Client: The site I want to bind mixes acidic side chains with exposed hydrophobic ones, so an antibody must accommodate charge and cover nonpolar surface at once. The target is a transposon-transfer assisting protein from Christensenella, possibly just one domain of it.

Target sequence: MEYFTVEETNLICIYDIRTRAGLLRDLYAATEDVYDPELLEVFKAVIHKLEGLTDGEYLELAPGLVPADDLEVDA

Starting antibody Fv: VH: EVQLVESGGGLIQPGGSLRLSCAASGLTVSDYAMSWVRQAPGKGLEWVSVLRSSGSTSYAGSVKGRFTISRDNSKNTLYLQMNSLRAEDTAVYYCARQTGISSMDVWGQGTTVTVSS VL: DIQMTQSPSSLSASVGDRVTITCRASQSIYSYLNWYQQKPGKAPKLLIYAADLLQSGVPSRFSGSGSGTDFTLTISSLQPEDFATYYCQQGGQQDGLTFGPGTKVDIK

The two are predicted to dock like this:
Amino acid sequence: MEYFTVEETNLICIYDIRTRAGLLRDLYAATEDVYDPELLEVFKAVIHKLEGLTDGEYLELAPGLVPADDLEVDA
Amino acid sequence: EVQLVESGGGLIQPGGSLRLSCAASGLTVSDYAMSWVRQAPGKGLEWVSVLRSSGSTSYAGSVKGRFTISRDNSKNTLYLQMNSLRAEDTAVYYCARQTGISSMDVWGQGTTVTVSS
Amino acid sequence: DIQMTQSPSSLSASVGDRVTITCRASQSIYSYLNWYQQKPGKAPKLLIYAADLLQSGVPSRFSGSGSGTDFTLTISSLQPEDFATYYCQQGGQQDGLTFGPGTKVDIK
């Protein structure tokens, strides 16, 4: 899973990842409300990486898009 | 369809007061930051004020103390109360919806304020 | 307050030309830079937000670049409807937004 960083993957997995076009649409809409400059750069990086892929290349990557397990925090 | 419609502009003498209105449809004014931006004849754009969804406000230095931004949620309307008007306040006044990154993605068509003796 | 400058103040160009407009901020605004188009007698229209993201419905011949203090708007092949004034606007200071002075693009 080298194409996206951990931060980028965690961001992507908040959204519907079934299609490249759907994900791009959701990310474009969400960036209008990102006022953290570091987070904004993660959004922009993901958008630009997705724009550089074909739909087929994206579908090859999509099965590997699994978020870090933040919901079950082991102390 | 999202739409913003300004009204309340007119001709006024220096020292006078006007209240501008911005009626919104297709969006709920209280859900967004809402701004006033003005443009003097033949000049560029000047940000005037913002009212955020939280209720907090900010003003350009040139209008602070004289202008008050507010809203009436029951009428879905943004206001700009302008007091102690000066000739340099002469402009077209636009209202706009402001995103969290401070872009202005919806604009009204403007209302004209002329301050002349 | 963050001062914005634009260069050039005006230019003349022909349909089909590549047009480049620059914008500078007096201090870093990260990527919080927006571009607007305004035609005479009309309200401004948002073109680009966050320095390089294209607003929905805006033709792909428009693009933005830059971060920090230096930003560029590019029109890859100027069309008749693109003759207008273009403004940059910083959002890095939430309580004091500022616009650049504008760049007028005229028919040569």

Consultant: All structures and binding outcomes here are computed predictions, not measurements. Numbering runs sequentially along each chain, with H: marking heavy-chain residues, L: light-chain residues and no prefix the target's.

The site comprises two helical stretches joined by a loop, V34 to D36. CDR-H3 meets the acidic pair E32 and D33, while the light chain covers the loop and reaches Y28, L40 and K44. Each trial edits the baseline, the best design so far.

Client: Is L:Y32F predicted to be beneficial, detrimental or neutral?

Consultant: Detrimental. In CDR-L1, L:Y32 hydrogen-bonds to the backbone of V34, Y35 and D36 and rests against Y35, P37 and L40. The variant has no reliable pose, so the missing hydroxyl may help anchor this design. The baseline stays.

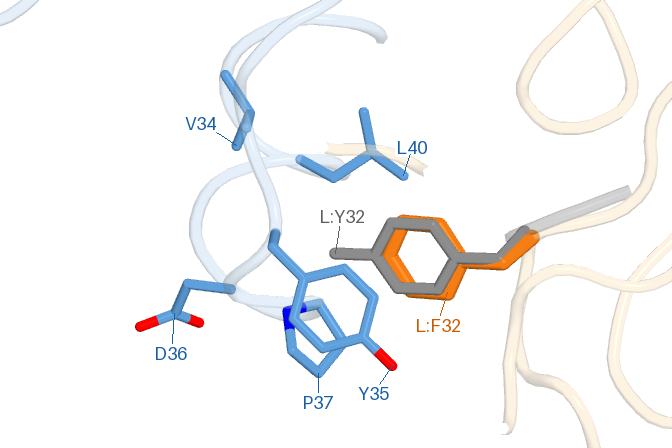
L:Y32F overlaid on the baseline pose near V34 to P37 and L40, with the old side chain gray, the new orange and target residues blue. Only one of the repeated predictions is pictured each time, with dashes for its possible hydrogen bonds; the text follows the consensus of the predictions, so the two can differ.

Client: What would you expect H:G100D/L:Y49L/L:D52E to do to binding?

Consultant: Probably weaken it greatly, so none is kept. H:G100 makes backbone hydrogen bonds with E32 and D33, L:Y49 bonds to Y28's backbone, and L:D52 pairs with K44 and H48. Adding an acid, removing a ring and lengthening a salt-bridge partner could each hurt, but no dependable pose emerges to distinguish them.

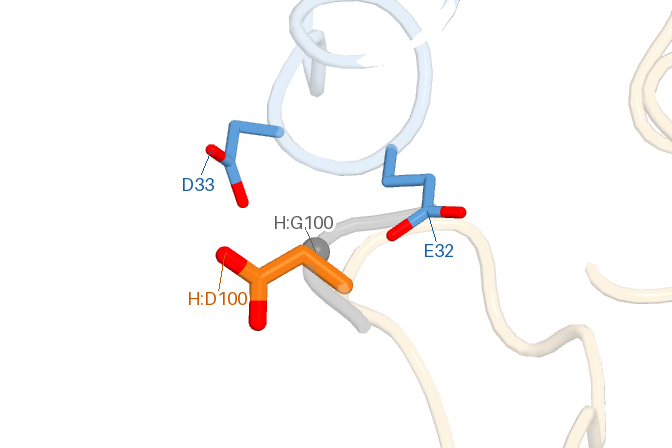
H:G100D beside target E32 and D33.

Client: Does L:Y49F alone outperform the baseline?

Consultant: Yes, it is predicted to, and it carries forward. This framework tyrosine touches T31 and E32 besides bonding to Y28's backbone; phenylalanine instead lies against Y28. H:T99 also loses its hydrogen bond to E32's backbone. Ring packing may matter more here than those bonds.

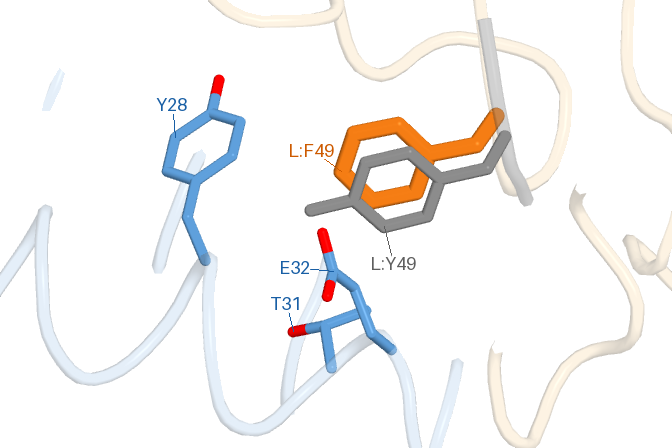
L:Y49F with target Y28, T31 and E32.

Client: Would I regret ordering L:L53Y?

Consultant: Probably; predicted binding gets much worse, and leucine stays. L:L53, in CDR-L2, nestles against T31, K44 and I47. Tyrosine may be too bulky for that space between the helices, though the variant cannot be placed with confidence.

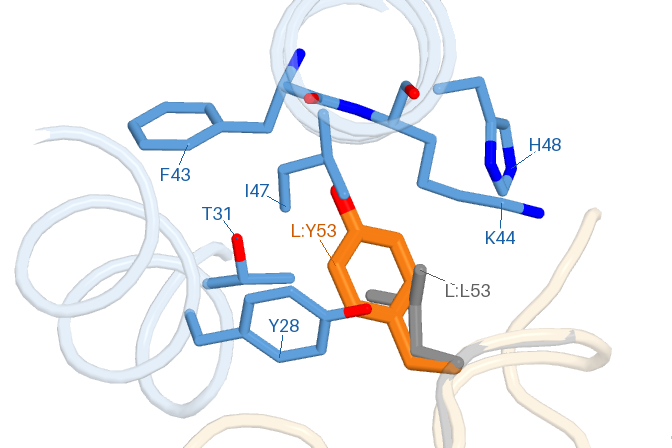
L:L53Y overlaid on the baseline pose near target Y28, T31, K44 and I47.

Client: Is H:T99K/H:G100E/L:Y32F expected to increase affinity?

Consultant: No; a large decrease is expected, and the baseline stands. Two charges arrive where H:T99 and H:G100 meet E32, while L:Y32 loses the hydroxyl that can bond to the target loop. Without a credible pose, no single edit can be blamed.

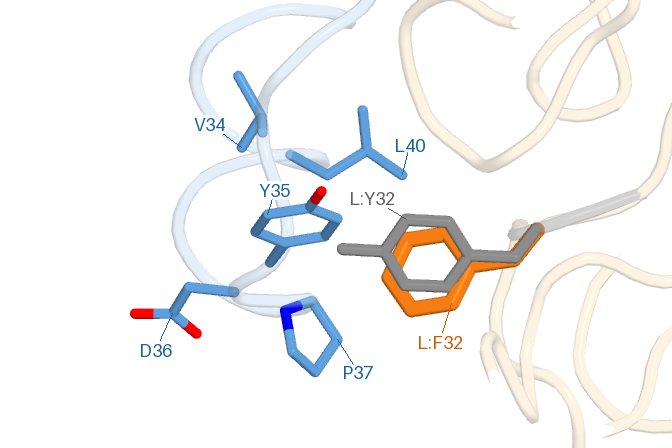
L:Y32F overlaid on the baseline pose near target V34 to P37 and L40.

Client: Does L:F49P weaken the interaction?

Consultant: Yes, in the prediction, so phenylalanine remains. Proline gives up the packing against Y28 and finds no lasting contact, while H:G100 loses its hydrogen bond to D33. The aromatic ring seems useful, although proline could also distort the backbone.

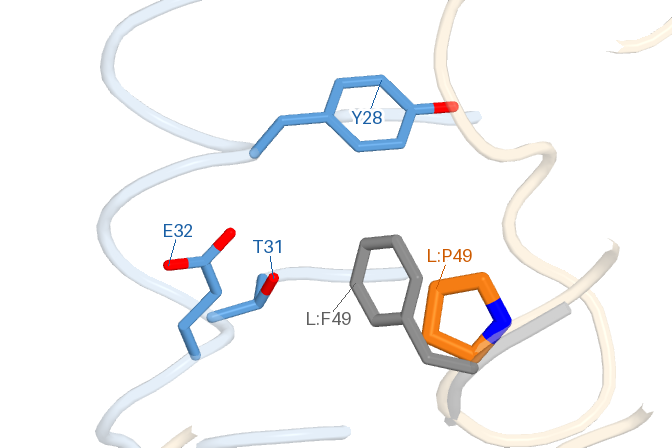
L:F49P near target Y28, T31 and E32.

Client: How would you label H:T99K/L:Q55K?

Consultant: Predicted beneficial, and both are kept. H:T99 only packs against E32, and L:Q55 in CDR-L2 has no stable contact; now both lysines form salt bridges with E32. L:F49 also reaches E32, while H:I101 loses its packing with V34. Charge complementarity is the likely reason, though neither lysine's share is isolated.

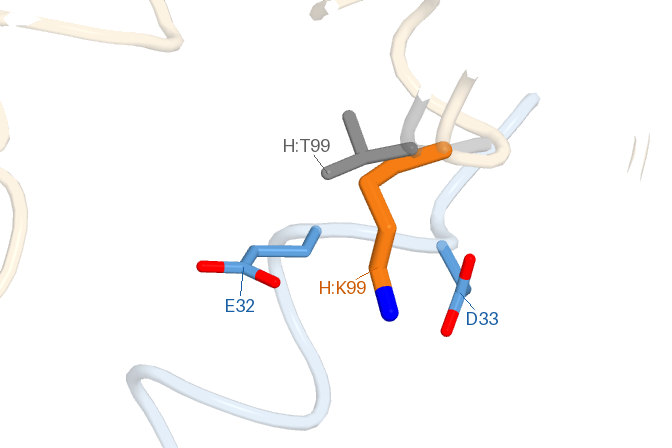
H:T99K beside target E32 and D33.

Client: What should L:S31L/L:D52Y/L:L54F do to binding?

Consultant: Probably weaken it sharply, so they are dropped. L:S31 hydrogen-bonds to E41 and K44, L:D52 makes a salt bridge with K44 and a hydrogen bond with H48, and L:L54 grazes Y28. No trustworthy pose results; bulky, less polar replacements plausibly disrupt that polar network.

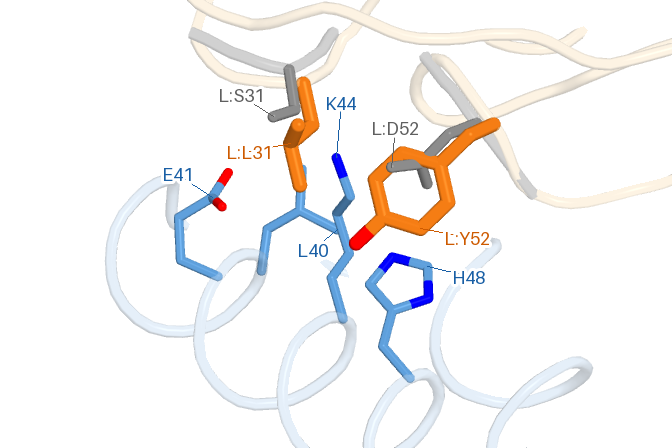
L:D52Y and L:S31L overlaid on the baseline pose near target E41, K44 and H48.

Client: Does H:G100N beat the baseline?

Consultant: No, it is predicted to underperform, and glycine stays. Asparagine retains the backbone bond with E32 and both packs against and hydrogen-bonds to D33 and Y35, whereas glycine reaches D33 only through its backbone. These richer contacts do not explain the loss.

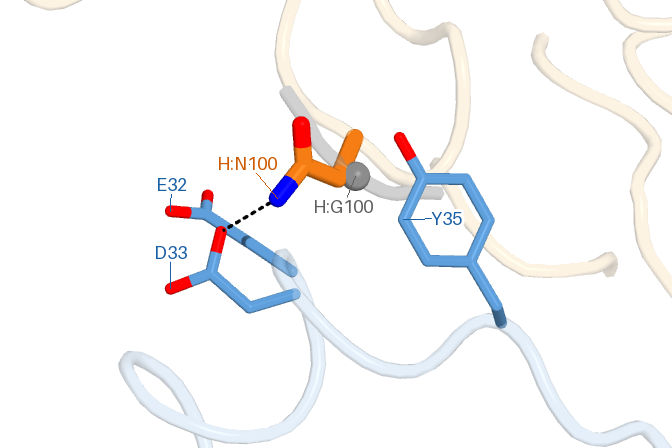
H:G100N with target E32, D33 and Y35.

Client: Is H:G100F/H:D105P/L:Y32R an order I'd regret?

Consultant: Probably; modelled binding falls steeply, and nothing carries forward. Proline removes H:D105's like charge near E32 but constrains CDR-H3, phenylalanine adds bulk where H:G100 meets E32 and D33, and arginine replaces the ring against P37 and L40. The pose is too uncertain to separate these effects.

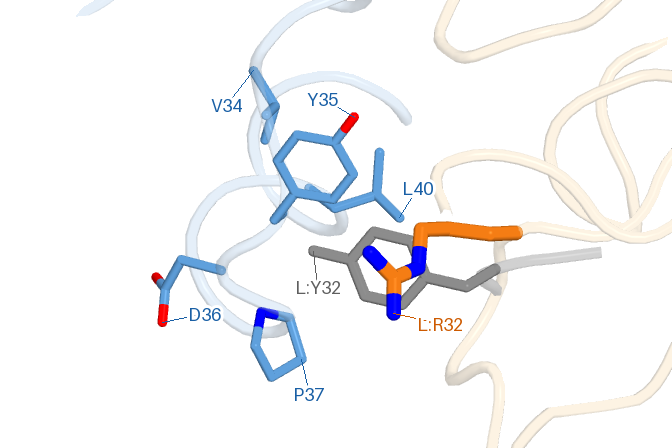
L:Y32R near target V34 to P37 and L40.

Client: Should L:Y32F increase affinity on the present baseline?

Consultant: Yes, an increase is expected, and it is adopted. The hydrogen bonds to the loop backbone vanish, but the ring keeps P37 and L40 and adds Y35. H:K99 loses its salt bridge with E32 and pairs with D33.

This same edit hurts the starting design. Since then L:F49, H:K99 and L:K55 have arrived, and perhaps they steady the complex enough to make the hydroxyl dispensable.

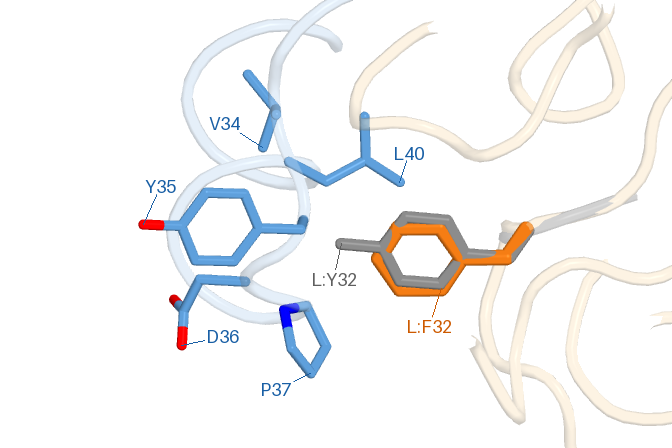
L:Y32F with target V34 to P37 and L40.

Client: Does H:K99T/H:G100E/L:Y30S weaken the interaction?

Consultant: Yes, greatly by prediction, so the baseline holds. Threonine still touches E32 but cannot form the salt bridge with D33. Glutamate keeps the backbone bond with E32 and leans on D33. In CDR-L1, serine only brushes P37, which L:Y30 covers. The lost charge and lost ring are both plausible causes.

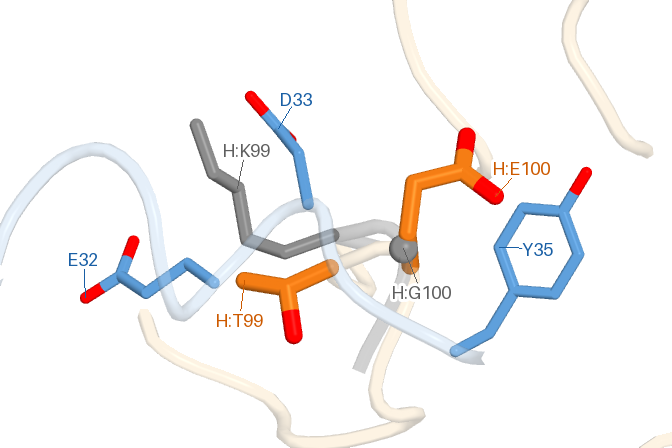
H:G100E and H:K99T near target E32, D33 and Y35.

Client: Which label fits H:I101L/L:D52W/L:Q94N?

Consultant: Strongly detrimental, as predicted, and none is retained. H:I101 makes backbone bonds with E32 and V34 and packs against E32 and L40, while L:Q94 in CDR-L3 skims Y35. Tryptophan cannot reproduce L:D52's salt bridge with K44, which makes it a suspect, but there is no firm pose to check.

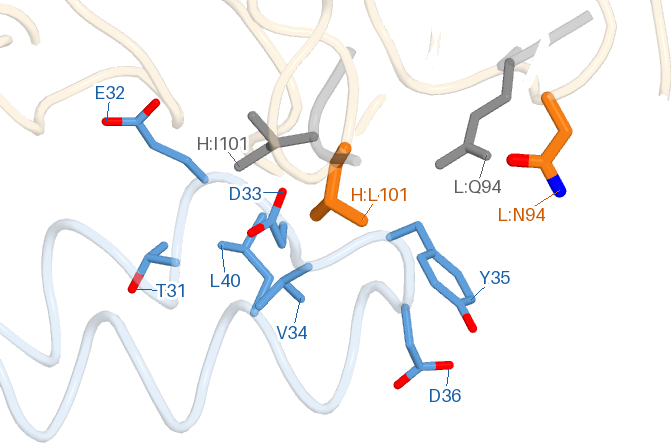
H:I101L and L:Q94N overlaid on the baseline pose near target T31 to D36 and L40.

Client: What do you expect from H:D105N?

Consultant: Probably much weaker binding, so aspartate stays. Asparagine removes the like charge near E32 and hardly touches it, and H:K99 regains its E32 salt bridge. However, H:I101 loses its backbone bond with E32 and its packing against E32 and L40. H:D105 may hold CDR-H3 in shape, outweighing any repulsion.

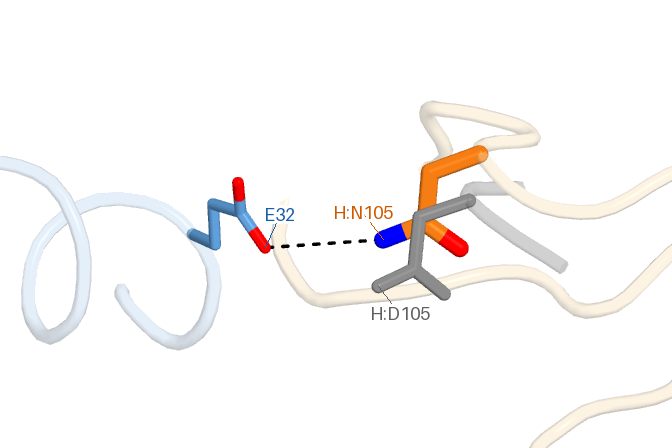
H:D105N near target E32.

Client: Does H:G100D/L:F32Y/L:F49S outperform the baseline?

Consultant: No, it is predicted to fall far short and is set aside. Aspartate hydrogen-bonds to Y35 but puts negative charge beside D33, and the backbone bond with E32 disappears. Tyrosine trades packing on Y35 for a bond to its backbone, while serine abandons Y28, T31 and E32. H:K99 switches from D33 to E32, and H:I101 loses hold of E32. Several of these changes could contribute.

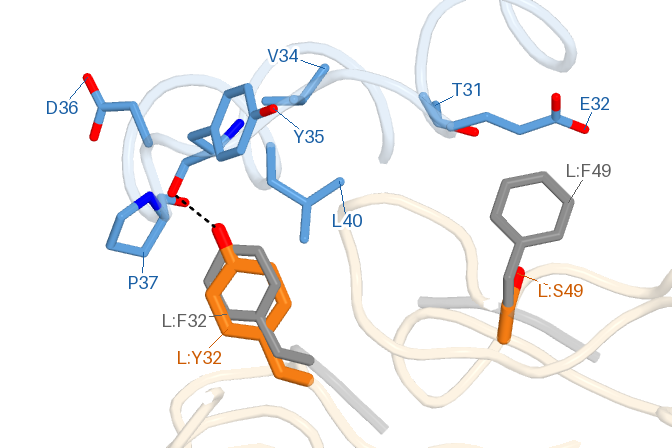
L:F32Y and L:F49S near target T31, E32, Y35, P37 and L40.

Client: Would I regret H:G100E/H:I101V/L:Q94R?

Consultant: No, predicted binding improves, and all three carry forward. Glutamate preserves the backbone bond with E32 and adds packing against D33. Valine keeps isoleucine's contacts with E32 and L40 but loses the backbone bond with V34. Arginine, like glutamine, only grazes Y35, and H:K99 moves from D33 to E32.

The contacts do not single out a cause. H:G100E also appears in two much poorer variants, so its value may depend on its neighbours.

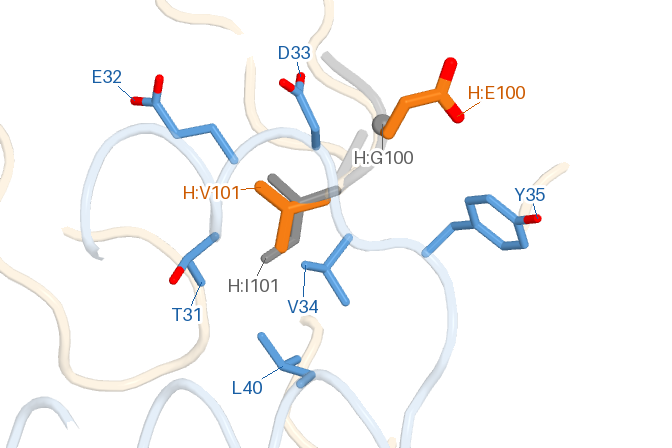
H:I101V and H:G100E near target T31 to Y35 and L40.

Client: Is H:E100M expected to raise affinity?

Consultant: No; a decrease is expected, and glutamate stays. Methionine keeps the backbone bond with E32 and the packing against D33, and adds Y35, but H:K99 loses its salt bridge with E32. In this setting, glutamate may help position the adjacent lysine.

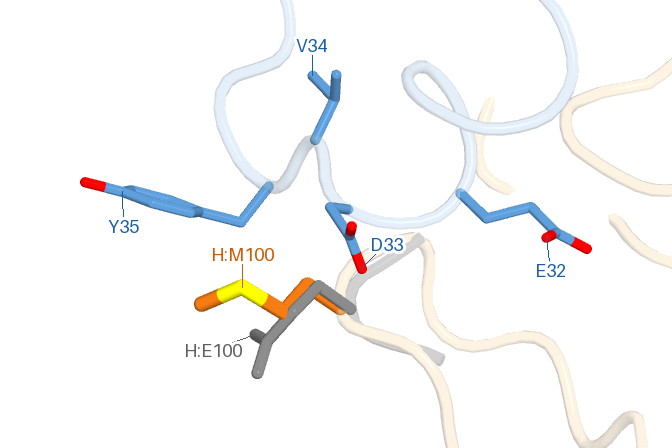
H:E100M with target E32 to Y35.

Client: Which design is best overall?

Consultant: The one carrying H:T99K/H:G100E/H:I101V/L:Y32F/L:Y49F/L:Q55K/L:Q94R. Its predicted binding is far better than the start's, and its interface is modelled with confidence.

Final sequences: VH: EVQLVESGGGLIQPGGSLRLSCAASGLTVSDYAMSWVRQAPGKGLEWVSVLRSSGSTSYAGSVKGRFTISRDNSKNTLYLQMNSLRAEDTAVYYCARQKEVSSMDVWGQGTTVTVSS VL: DIQMTQSPSSLSASVGDRVTITCRASQSIYSFLNWYQQKPGKAPKLLIFAADLLKSGVPSRFSGSGSGTDFTLTISSLQPEDFATYYCQQGGQRDGLTFGPGTKVDIK

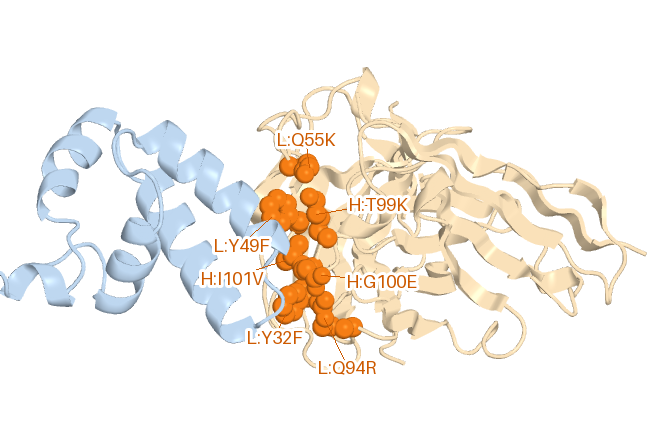
The final complex, with the target pale blue, the binder pale orange and side chains that differ from the start as orange spheres.

Client: So what does this target want from a binder?

Consultant: The predictions favor positive charge around E32, supplied by H:K99 and L:K55, alongside backbone hydrogen bonds from H:E100 and H:V101. They favor aromatic rings on the nonpolar patches: L:F49 against Y28, T31 and E32, and L:F32 against Y35, P37 and L40, though phenylalanine beats tyrosine at L:32 only once other edits are in place. L:Y30 covers P37, leucine suits L:53 beside I47, and the small polar L:S31 and L:D52 serve E41, K44 and H48.

They disfavor tyrosine at L:53, losing the ring at L:49, and neutralizing H:D105 despite its acidic neighbour. Replacing L:D52 or putting aspartate at H:100 also looks risky, although those edits appear only in combinations. At H:100, extra contacts alone are no reason to expect tighter binding.